The target is a hemerythrin-like domain-containing protein from an Acidobacteriota bacterium: MGASIFSPLGFPVGGGQLDAMKLLESDHVQLRRMLQELADASGSGTLDRKKTVFRSFRRSLLSHALVEEEILYPALMRTRSEAARHAVKDALGEHQGIESLMAEIDQIEPDDDGYDVRVDALRASVERHLAGEEQRMFEHARNNLTDDRLLALGRQMMARRERLRQGEAAEG
The starting binder is a nanobody: EVQLVESGGGLVQAGGSLRLFCAASGFTFDNSPMAWLRQAPGKRREWVALIFGGGVTDYADSVKDRFTISRDNAKNTVSLQMNSLKPEDTAIYFCARLSNMTGRLWGQGTQVTVSS

Predicted starting complex, target first:
Amino acid sequence: MGASIFSPLGFPVGGGQLDAMKLLESDHVQLRRMLQELADASGSGTLDRKKTVFRSFRRSLLSHALVEEEILYPALMRTRSEAARHAVKDALGEHQGIESLMAEIDQIEPDDDGYDVRVDALRASVERHLAGEEQRMFEHARNNLTDDRLLALGRQMMARRERLRQGEAAEG
Amino acid sequence: EVQLVESGGGLVQAGGSLRLFCAASGFTFDNSPMAWLRQAPGKRREWVALIFGGGVTDYADSVKDRFTISRDNAKNTVSLQMNSLKPEDTAIYFCARLSNMTGRLWGQGTQVTVSS
């Protein structure tokens, strides 16, 4: 979904490059769609459906968090903005909290009494995190990084995400 | 598999120095943001120092100007130089990979004890 933002990689025209903010905003749209899939499966989905939706979401969220942590956040930490640095540290704490909750869910079966409750808590935590980034982190990025810098970061994110996909396939 | 192994802890007198090491394996180290965290008895685990793949660092206010985090990408190691140690620095120190892509957040930890 989102073909207008994530045009095929083999598309050579100049409009095929996305800056970091557009790439991350598109990720947030996709992640919110997946949050809805988690909600739809919660309480009433088959066990296989719950497991499939959660694993797909986890993979997408980890890919999103990876490019933020390796590419966006270091760029913001190099700026002179203390507000941007503070936002990065808060976001890292939120990432670790969300990761811990996903690890808990991954260790139990979907018919466990605590599964749906934890998935519902995960959905709430992720939504707060995405909203907080949109309200503060992305504004810091736009205010402290030039357009050319954002394009360069976007290219780095796309390349890094491609290596992640290739590594996952090779690791099996 | 991902492994993070901390070392270099021990007993040191207040005002002294200690250097911690973290050996990392099982992931692409060069781009991974790494951290040192610590947990004192009865307290929550707290962030101490960060180092990103490009070498950008940050520190908790309580250790700023006393601690230095560094990385050696050729050896897959992260180090924490701790100077001017205080009894308040007594804790188990953990090396952590910030991304949870490998399913492990931090190592087993190394004890640092600062005596007065």

Residues in both chains are numbered sequentially along the sequences shown, not by an antibody scheme. Every structure and every verdict on binding below is a computer prediction; nothing here has been measured.

The site is a helical surface where nonpolar residues sit among charged ones. In the starting model, the binder's CDR2 lies over the target's Tyr73, Pro74, Met77, Arg78 and Lys89. Its CDR1 meets the target's Glu69 and Glu70, and its CDR3 reaches Leu62, Glu69 and Leu92. Each round makes one or two substitutions in the best design so far. Before reading each result, try to predict it from the chemistry.

Start with Phe52 in CDR2, which packs against the target's Tyr73, Pro74 and Met77. What happens if F52V replaces it with a smaller nonpolar side chain?

Result: the modelled interface deteriorates sharply, and the start remains the best design so far. The model no longer places residue 52 reliably against the target. Valine is nonpolar too, so the likely loss is the size and aromatic ring of phenylalanine.

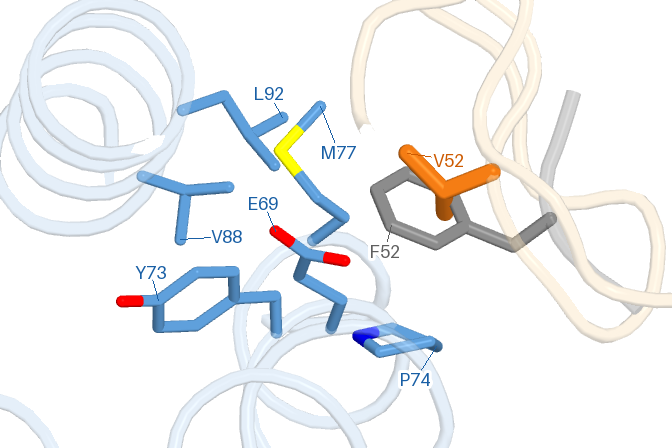
F52V in close-up, with the old side chain gray, the new one orange and target residues, including Tyr73, Pro74 and Met77, blue. Here and below, any dashes link polar atoms that lie close in one sampled model; the text counts only contacts that most of the models share.

Asn100 in CDR3 only grazes the target's Arg58, Leu62 and Glu99. What does a positive charge do here, with N100K?

Result: hardly anything changes; the variant is about as likely to bind, by the model, and the start is kept. Lys100 still brushes the target's Leu62 and Glu99. Attraction to Glu99 may be offset by repulsion from nearby Arg58.

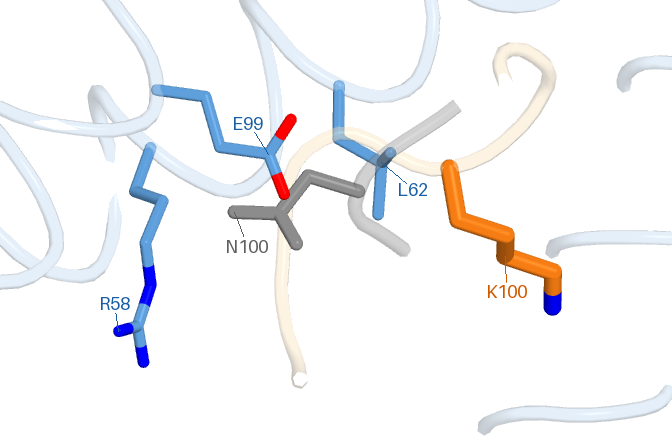
N100K beside the target's Arg58, Leu62 and Glu99.

Asp58 in CDR2 packs on the target's Met77 and Lys89, and forms a salt bridge with that lysine. What if D58R reverses its charge?

Result: the variant is less likely to bind, by the model, so Asp58 stays. Arg58 of the binder has no dependable position in the prediction. The probable reason is simple: two positive charges now face each other where a salt bridge used to be.

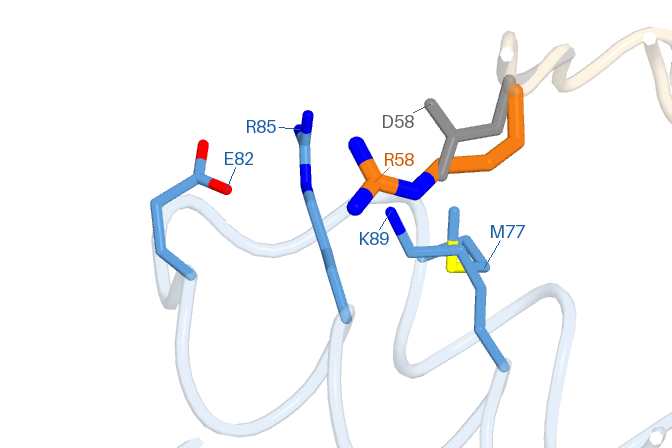
D58R, with the variant laid onto the earlier design's pose, near the target's Met77 and Lys89.

Pro33 in CDR1 packs against two acidic target residues, Glu69 and Glu70. Would P33R, which brings in a long, positively charged side chain, suit them?

Result: the modelled interface becomes much worse, and the substitution is dropped. No trustworthy contact is predicted for Arg33. Opposite charges alone would have suggested a gain, so the contacts don't explain this one; the sheer size of arginine may count against it.

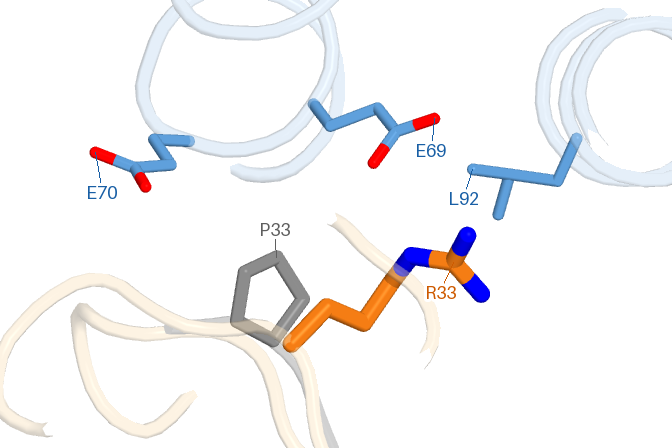
P33R near the target's Glu69, Glu70 and Leu92.

Take the same proline, with the same two glutamates beneath it, and go the other way. What does the small side chain of P33A do?

Result: the modelled interface deteriorates, though less severely than with arginine, and Pro33 is kept. Ala33 is not placed with any certainty. Alanine offers less nonpolar surface than proline, which probably weakens the packing.

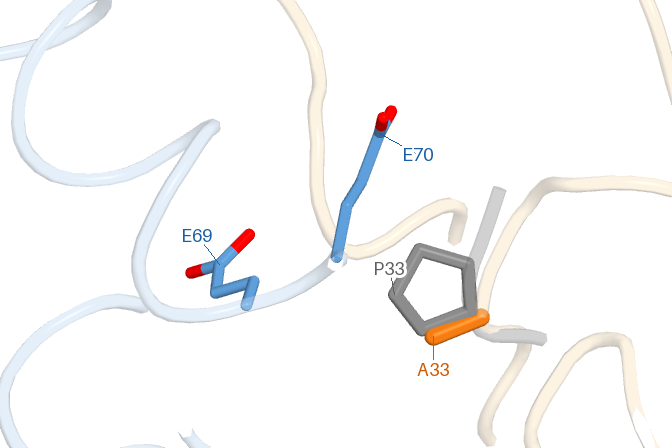
P33A near the target's Glu69 and Glu70.

Val56 in CDR2 packs on the target's Met77 and Arg78. Does V56F, with a large aromatic ring, make more of that neighbourhood?

Result: by the model, the variant is far less likely to bind, and valine stays. The prediction gives Phe56 no settled place on the target. The ring is probably too bulky for a spot that valine fills.

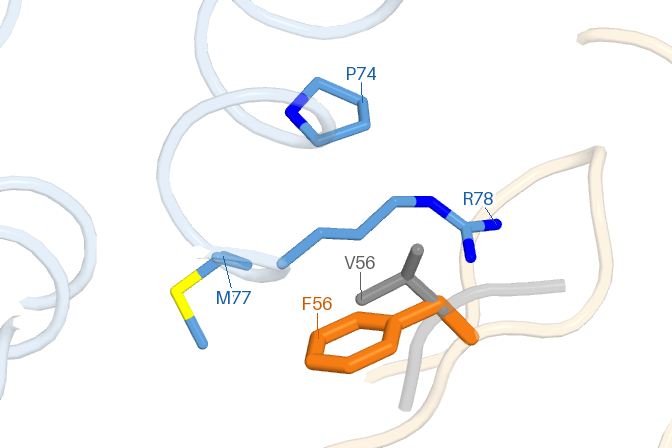
V56F near the target's Pro74, Met77 and Arg78.

Leu105, late in CDR3, has only a slight contact with the target's Ser100. What does L105I change, given that the two side chains are equal in size and both nonpolar?

Result: the modelled interface holds steady, and the start is still the best design so far. Ile105 has no lasting contact with the target. Elsewhere, the binder's Ser99 gains a hydrogen bond to the target's Glu70, and its Met101 packs on Ala65, yet neither shifts the overall prediction. So similar a swap at so light a contact would be expected to matter little.

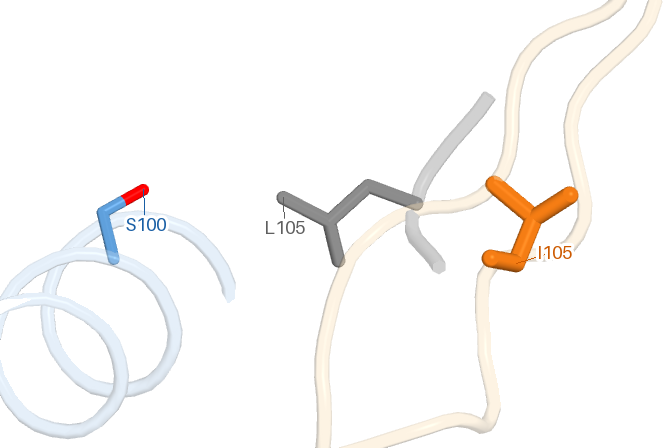
L105I near the target's Ser100.

The binder's Ser99, in CDR3, makes a hydrogen bond to the target's Glu69 through its backbone. What if S99K adds a long, positively charged side chain beside that glutamate?

Result: the modelled interface deteriorates, and serine is retained. Lys99 can't be positioned with confidence. Its charge should suit Glu69, so the contacts leave this result unexplained.

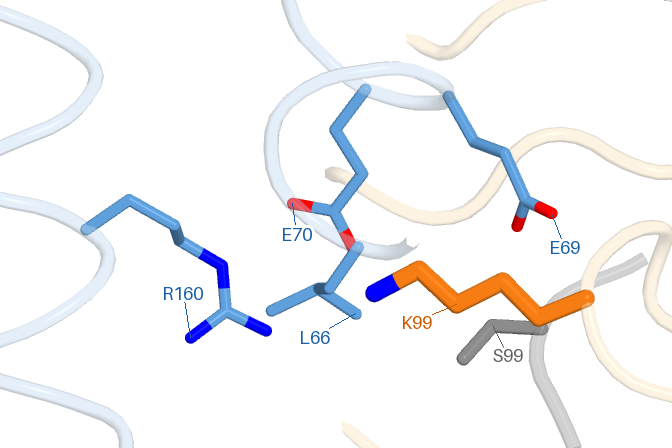
S99K, with the variant laid onto the earlier design's pose, near the target's Leu66, Glu69 and Glu70.

Back to Phe52 and its packing on Tyr73, Pro74 and Met77 of the target. How does the design fare when F52A trims the side chain almost completely?

Result: it is much less likely to bind, by the model, and Phe52 stays. Ala52 has no reliable placement. As with valine, the likely cause is lost nonpolar bulk.

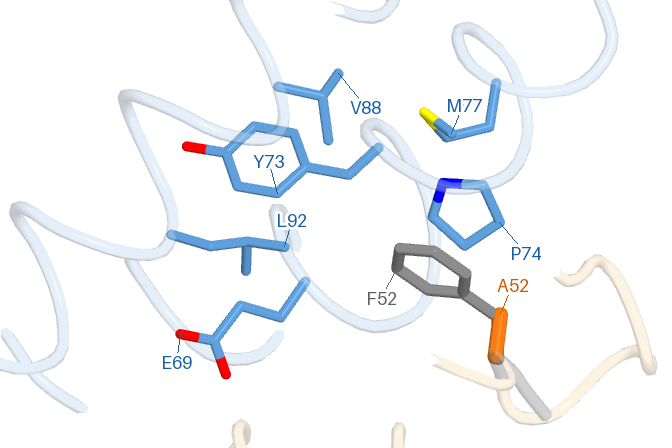
F52A, with the variant laid onto the earlier design's pose, near the target's Tyr73, Pro74 and Met77.

Asn31 in CDR1 lightly touches the target's Glu70, Arg160 and Arg163. Can N31Y turn that touch into something more substantial?

Result: the modelled interface gets worse, and the start carries on unchanged. Tyr31 finds no well-defined spot. A bulky aromatic side chain may simply be a poor match for such charged surroundings.

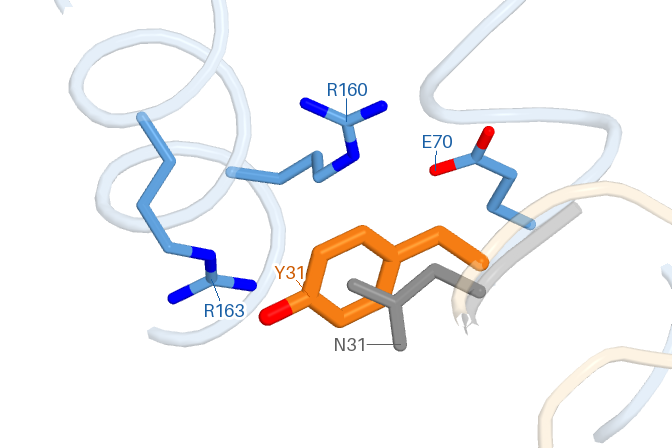
N31Y near the target's Glu70, Arg160 and Arg163.

Asn100 returns, still skimming the target's Arg58, Leu62 and Glu99. This time N100D makes it negative. Which neighbour matters more, the arginine or the glutamate?

Result: the modelled interface deteriorates badly, and asparagine is kept. Asp100 is not confidently placed. Repulsion from Glu99 probably outweighs any attraction to Arg58, which also fits the tolerance of lysine here.

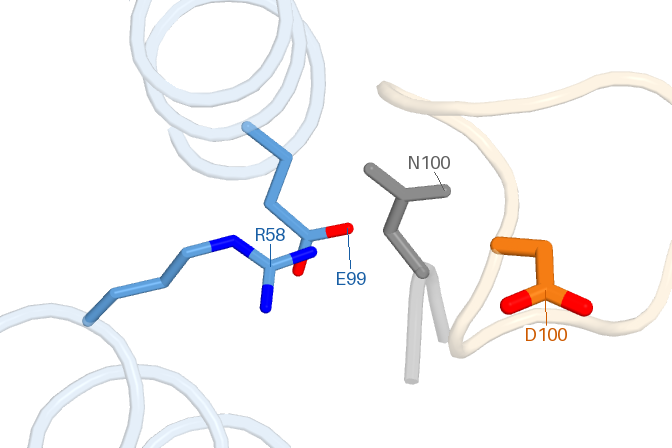
N100D near the target's Arg58 and Glu99.

Leu98 in CDR3 packs on the target's Leu92. What does L98F do, trading one nonpolar side chain for a larger, aromatic one?

Result: the modelled interface improves, and the Phe98 variant becomes the best design so far. Phe98 packs on the same Leu92. The likely benefit is a broader nonpolar surface against that leucine.

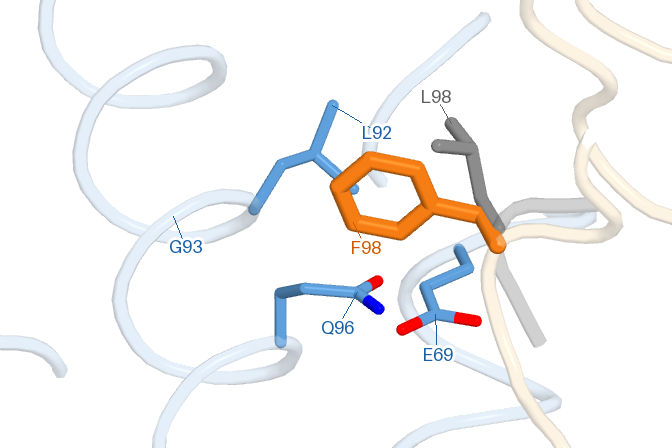
L98F near the target's Glu69, Leu92 and Gln96.

In the Phe98 design, Asn31 packs on the target's Glu70, while Phe52 packs on Tyr73, Pro74, Met77 and Leu92. Two substitutions now arrive together, N31R and F52Y. What do a new positive charge and an added hydroxyl do?

Result: the pair is far less likely to bind, by the model, and the Phe98 design is kept. Neither new side chain is placed convincingly. The two effects can't be separated, though a polar hydroxyl among mostly nonpolar neighbours is one plausible problem.

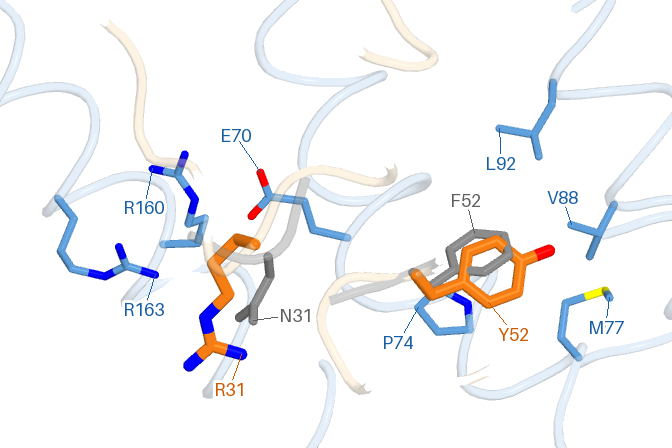
N31R and F52Y, with the variant laid onto the earlier design's pose, near the target's Glu70, Pro74, Met77 and Leu92.

Gly54 in CDR2 makes a backbone hydrogen bond to the target's Arg78, and the binder's Ser99 now has a hydrogen bond to the target's Glu99. What follows from G54R together with S99P?

Result: the modelled interface deteriorates, so both substitutions are discarded. Arg54 keeps the backbone hydrogen bond to Arg78. Pro99 packs on the target's Glu69 but loses the bond to Glu99, and the binder's Phe98 also picks up Gln96. That lost bond may contribute, but the round can't say which substitution does the harm.

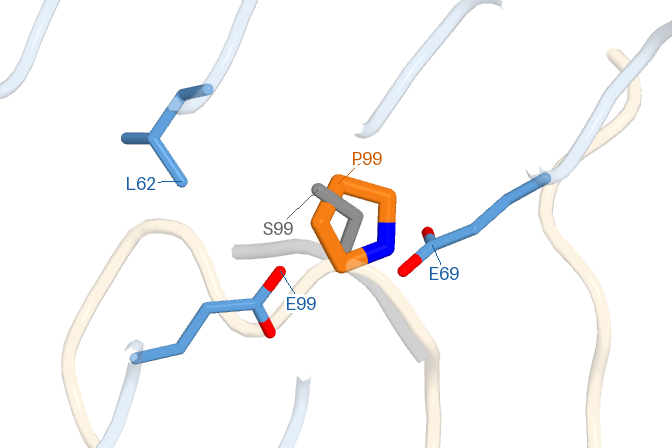
S99P near the target's Leu62, Glu69 and Glu99.

Ser99 of the binder, hydrogen-bonded to the target's Glu99, is tested again. What might S99H offer, with a side chain that is larger and aromatic but still polar?

Result: the variant is more likely to bind, by the model, and it becomes the best design so far. His99 packs on the target's Leu62, Leu66, Glu69 and Glu99, and hydrogen-bonds to Glu69. Leu105 now packs on Glu99 and Trp106 on Gln96, while Gly54 loses its bond to Arg78. Histidine probably helps because it can pack on leucines and still hydrogen-bond to an acid.

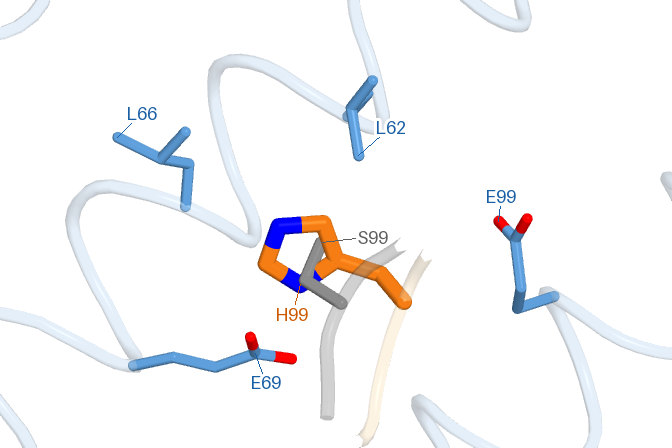
S99H near the target's Leu62, Leu66, Glu69 and Glu99.

In the His99 design, Pro33 packs on the target's Glu69, and Asn100 makes a backbone hydrogen bond to Glu99. What happens when P33L and N100G are made together, one enlarging a nonpolar side chain and the other removing a side chain?

Result: the modelled interface improves again, and this double variant is carried forward. The binder shifts on the target. Leu33 packs on Glu69 and Leu92, and the backbone of Gly100 now hydrogen-bonds to Glu69. Met101 gives up Leu62 but gains Leu61, Ala65 and His95; Asn31 loses Glu70, and Leu50 loses Leu92. The added nonpolar packing probably helps, but the credit can't be divided between the two substitutions.

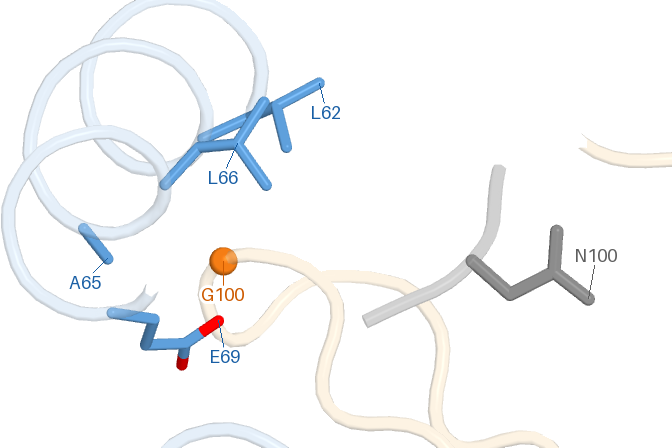
N100G, with the old binder laid onto the new pose, near the target's Leu62, Ala65, Leu66 and Glu69.

Thr102 in CDR3 packs on the target's Arg58 and Leu62. Would T102L, being larger and fully nonpolar, do better there?

Result: the modelled interface deteriorates, and Thr102 is kept. Leu102 holds both contacts and even adds the target's Met102. Nothing in the contacts accounts for the decline.

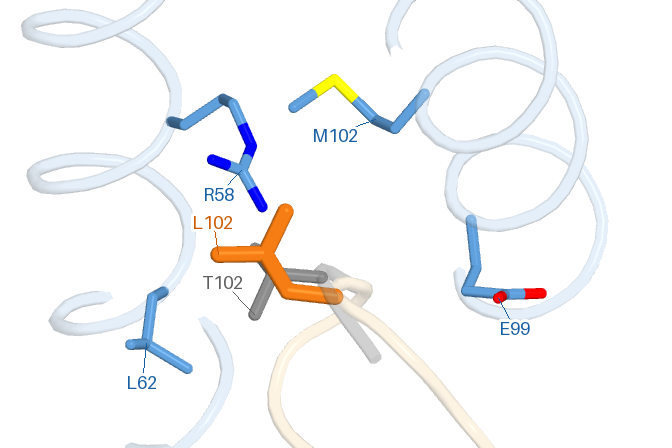
T102L near the target's Arg58, Leu62, Glu99 and Met102.

Ser32 in CDR1 barely reaches the target's Glu70, while Val56 packs on Met77 and Arg78. What do S32A and V56I do as a pair, the first removing a hydroxyl and the second adding a little bulk?

Result: the pair is less likely to bind, by the model, and the design with Leu33 and Gly100 stays in place. Ala32 and Ile56 keep the contacts of the residues they replace, but the binder shifts. His99 gains a hydrogen bond to Glu69, Gly100 loses its own to the same residue, and Met101 no longer packs on Leu61 or Ala65. Those losses may explain the decline, though not which substitution causes it.

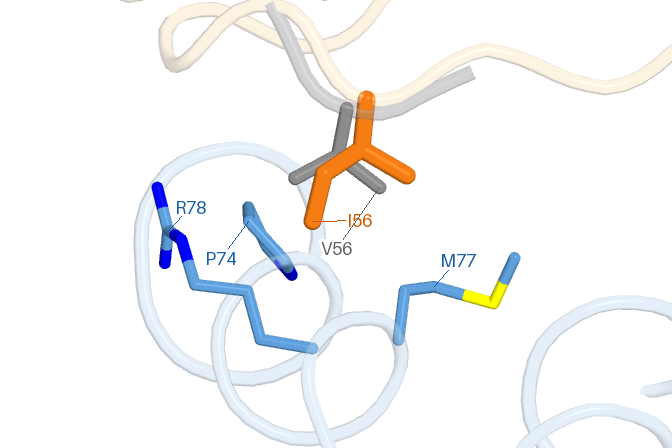
V56I near the target's Pro74, Met77 and Arg78.

The best design overall is therefore the starting nanobody with P33L, L98F, S99H and N100G. By the model, it is far more likely to bind than the start: EVQLVESGGGLVQAGGSLRLFCAASGFTFDNSLMAWLRQAPGKRREWVALIFGGGVTDYADSVKDRFTISRDNAKNTVSLQMNSLKPEDTAIYFCARFHGMTGRLWGQGTQVTVSS

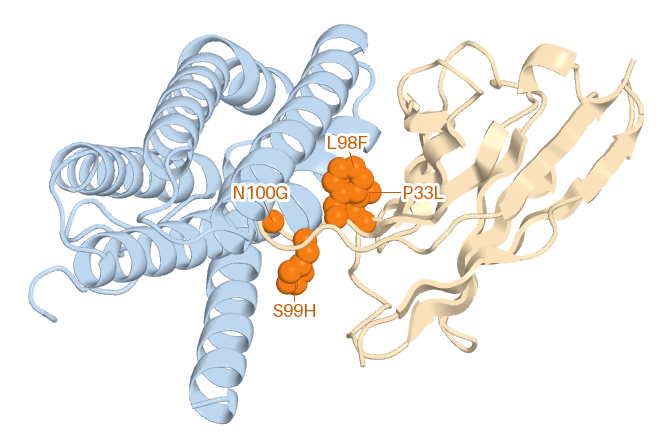
The whole final complex, with the target pale blue, the binder pale orange and the side chains that differ from the start shown as orange spheres.

What, then, does this target want from a binder? The predictions favor a broad nonpolar contact, with charges matched around it.

In CDR2, they favor keeping Phe52 over the target's Tyr73, Pro74 and Met77. Valine and alanine both fare far worse, and tyrosine does too, though only alongside N31R. Val56 looks best left alone: phenylalanine is strongly disfavored, and isoleucine was tried only in a losing pair. Position 58 calls for a negative charge facing the target's Lys89, not a positive one.

In CDR1, position 33 seems to want a nonpolar side chain of moderate size. Alanine and arginine both lose to proline, while leucine belongs to a winning pair whose credit is shared with N100G. At position 31, tyrosine is disfavored, and arginine appears only in a losing pair.

In CDR3, phenylalanine at 98 is favored against the target's Leu92. Histidine at 99 is favored over serine, while lysine there does worse than serine, and proline appears only in a losing pair. At 100, avoid a negative charge near the target's Glu99; lysine is neutral, and glycine is part of the winning pair. Threonine at 102 is preferred to leucine, for reasons the contacts don't show. Swapping leucine for isoleucine at 105 makes little difference.

Some contacts in the final model were never tested by substitution: Trp47 on the target's Lys89, Met101 among Leu61, Ala65, His95, Ile98 and His129, and Arg104 in a salt bridge with Glu99. They look worth preserving, but that rests on the modelled contacts alone.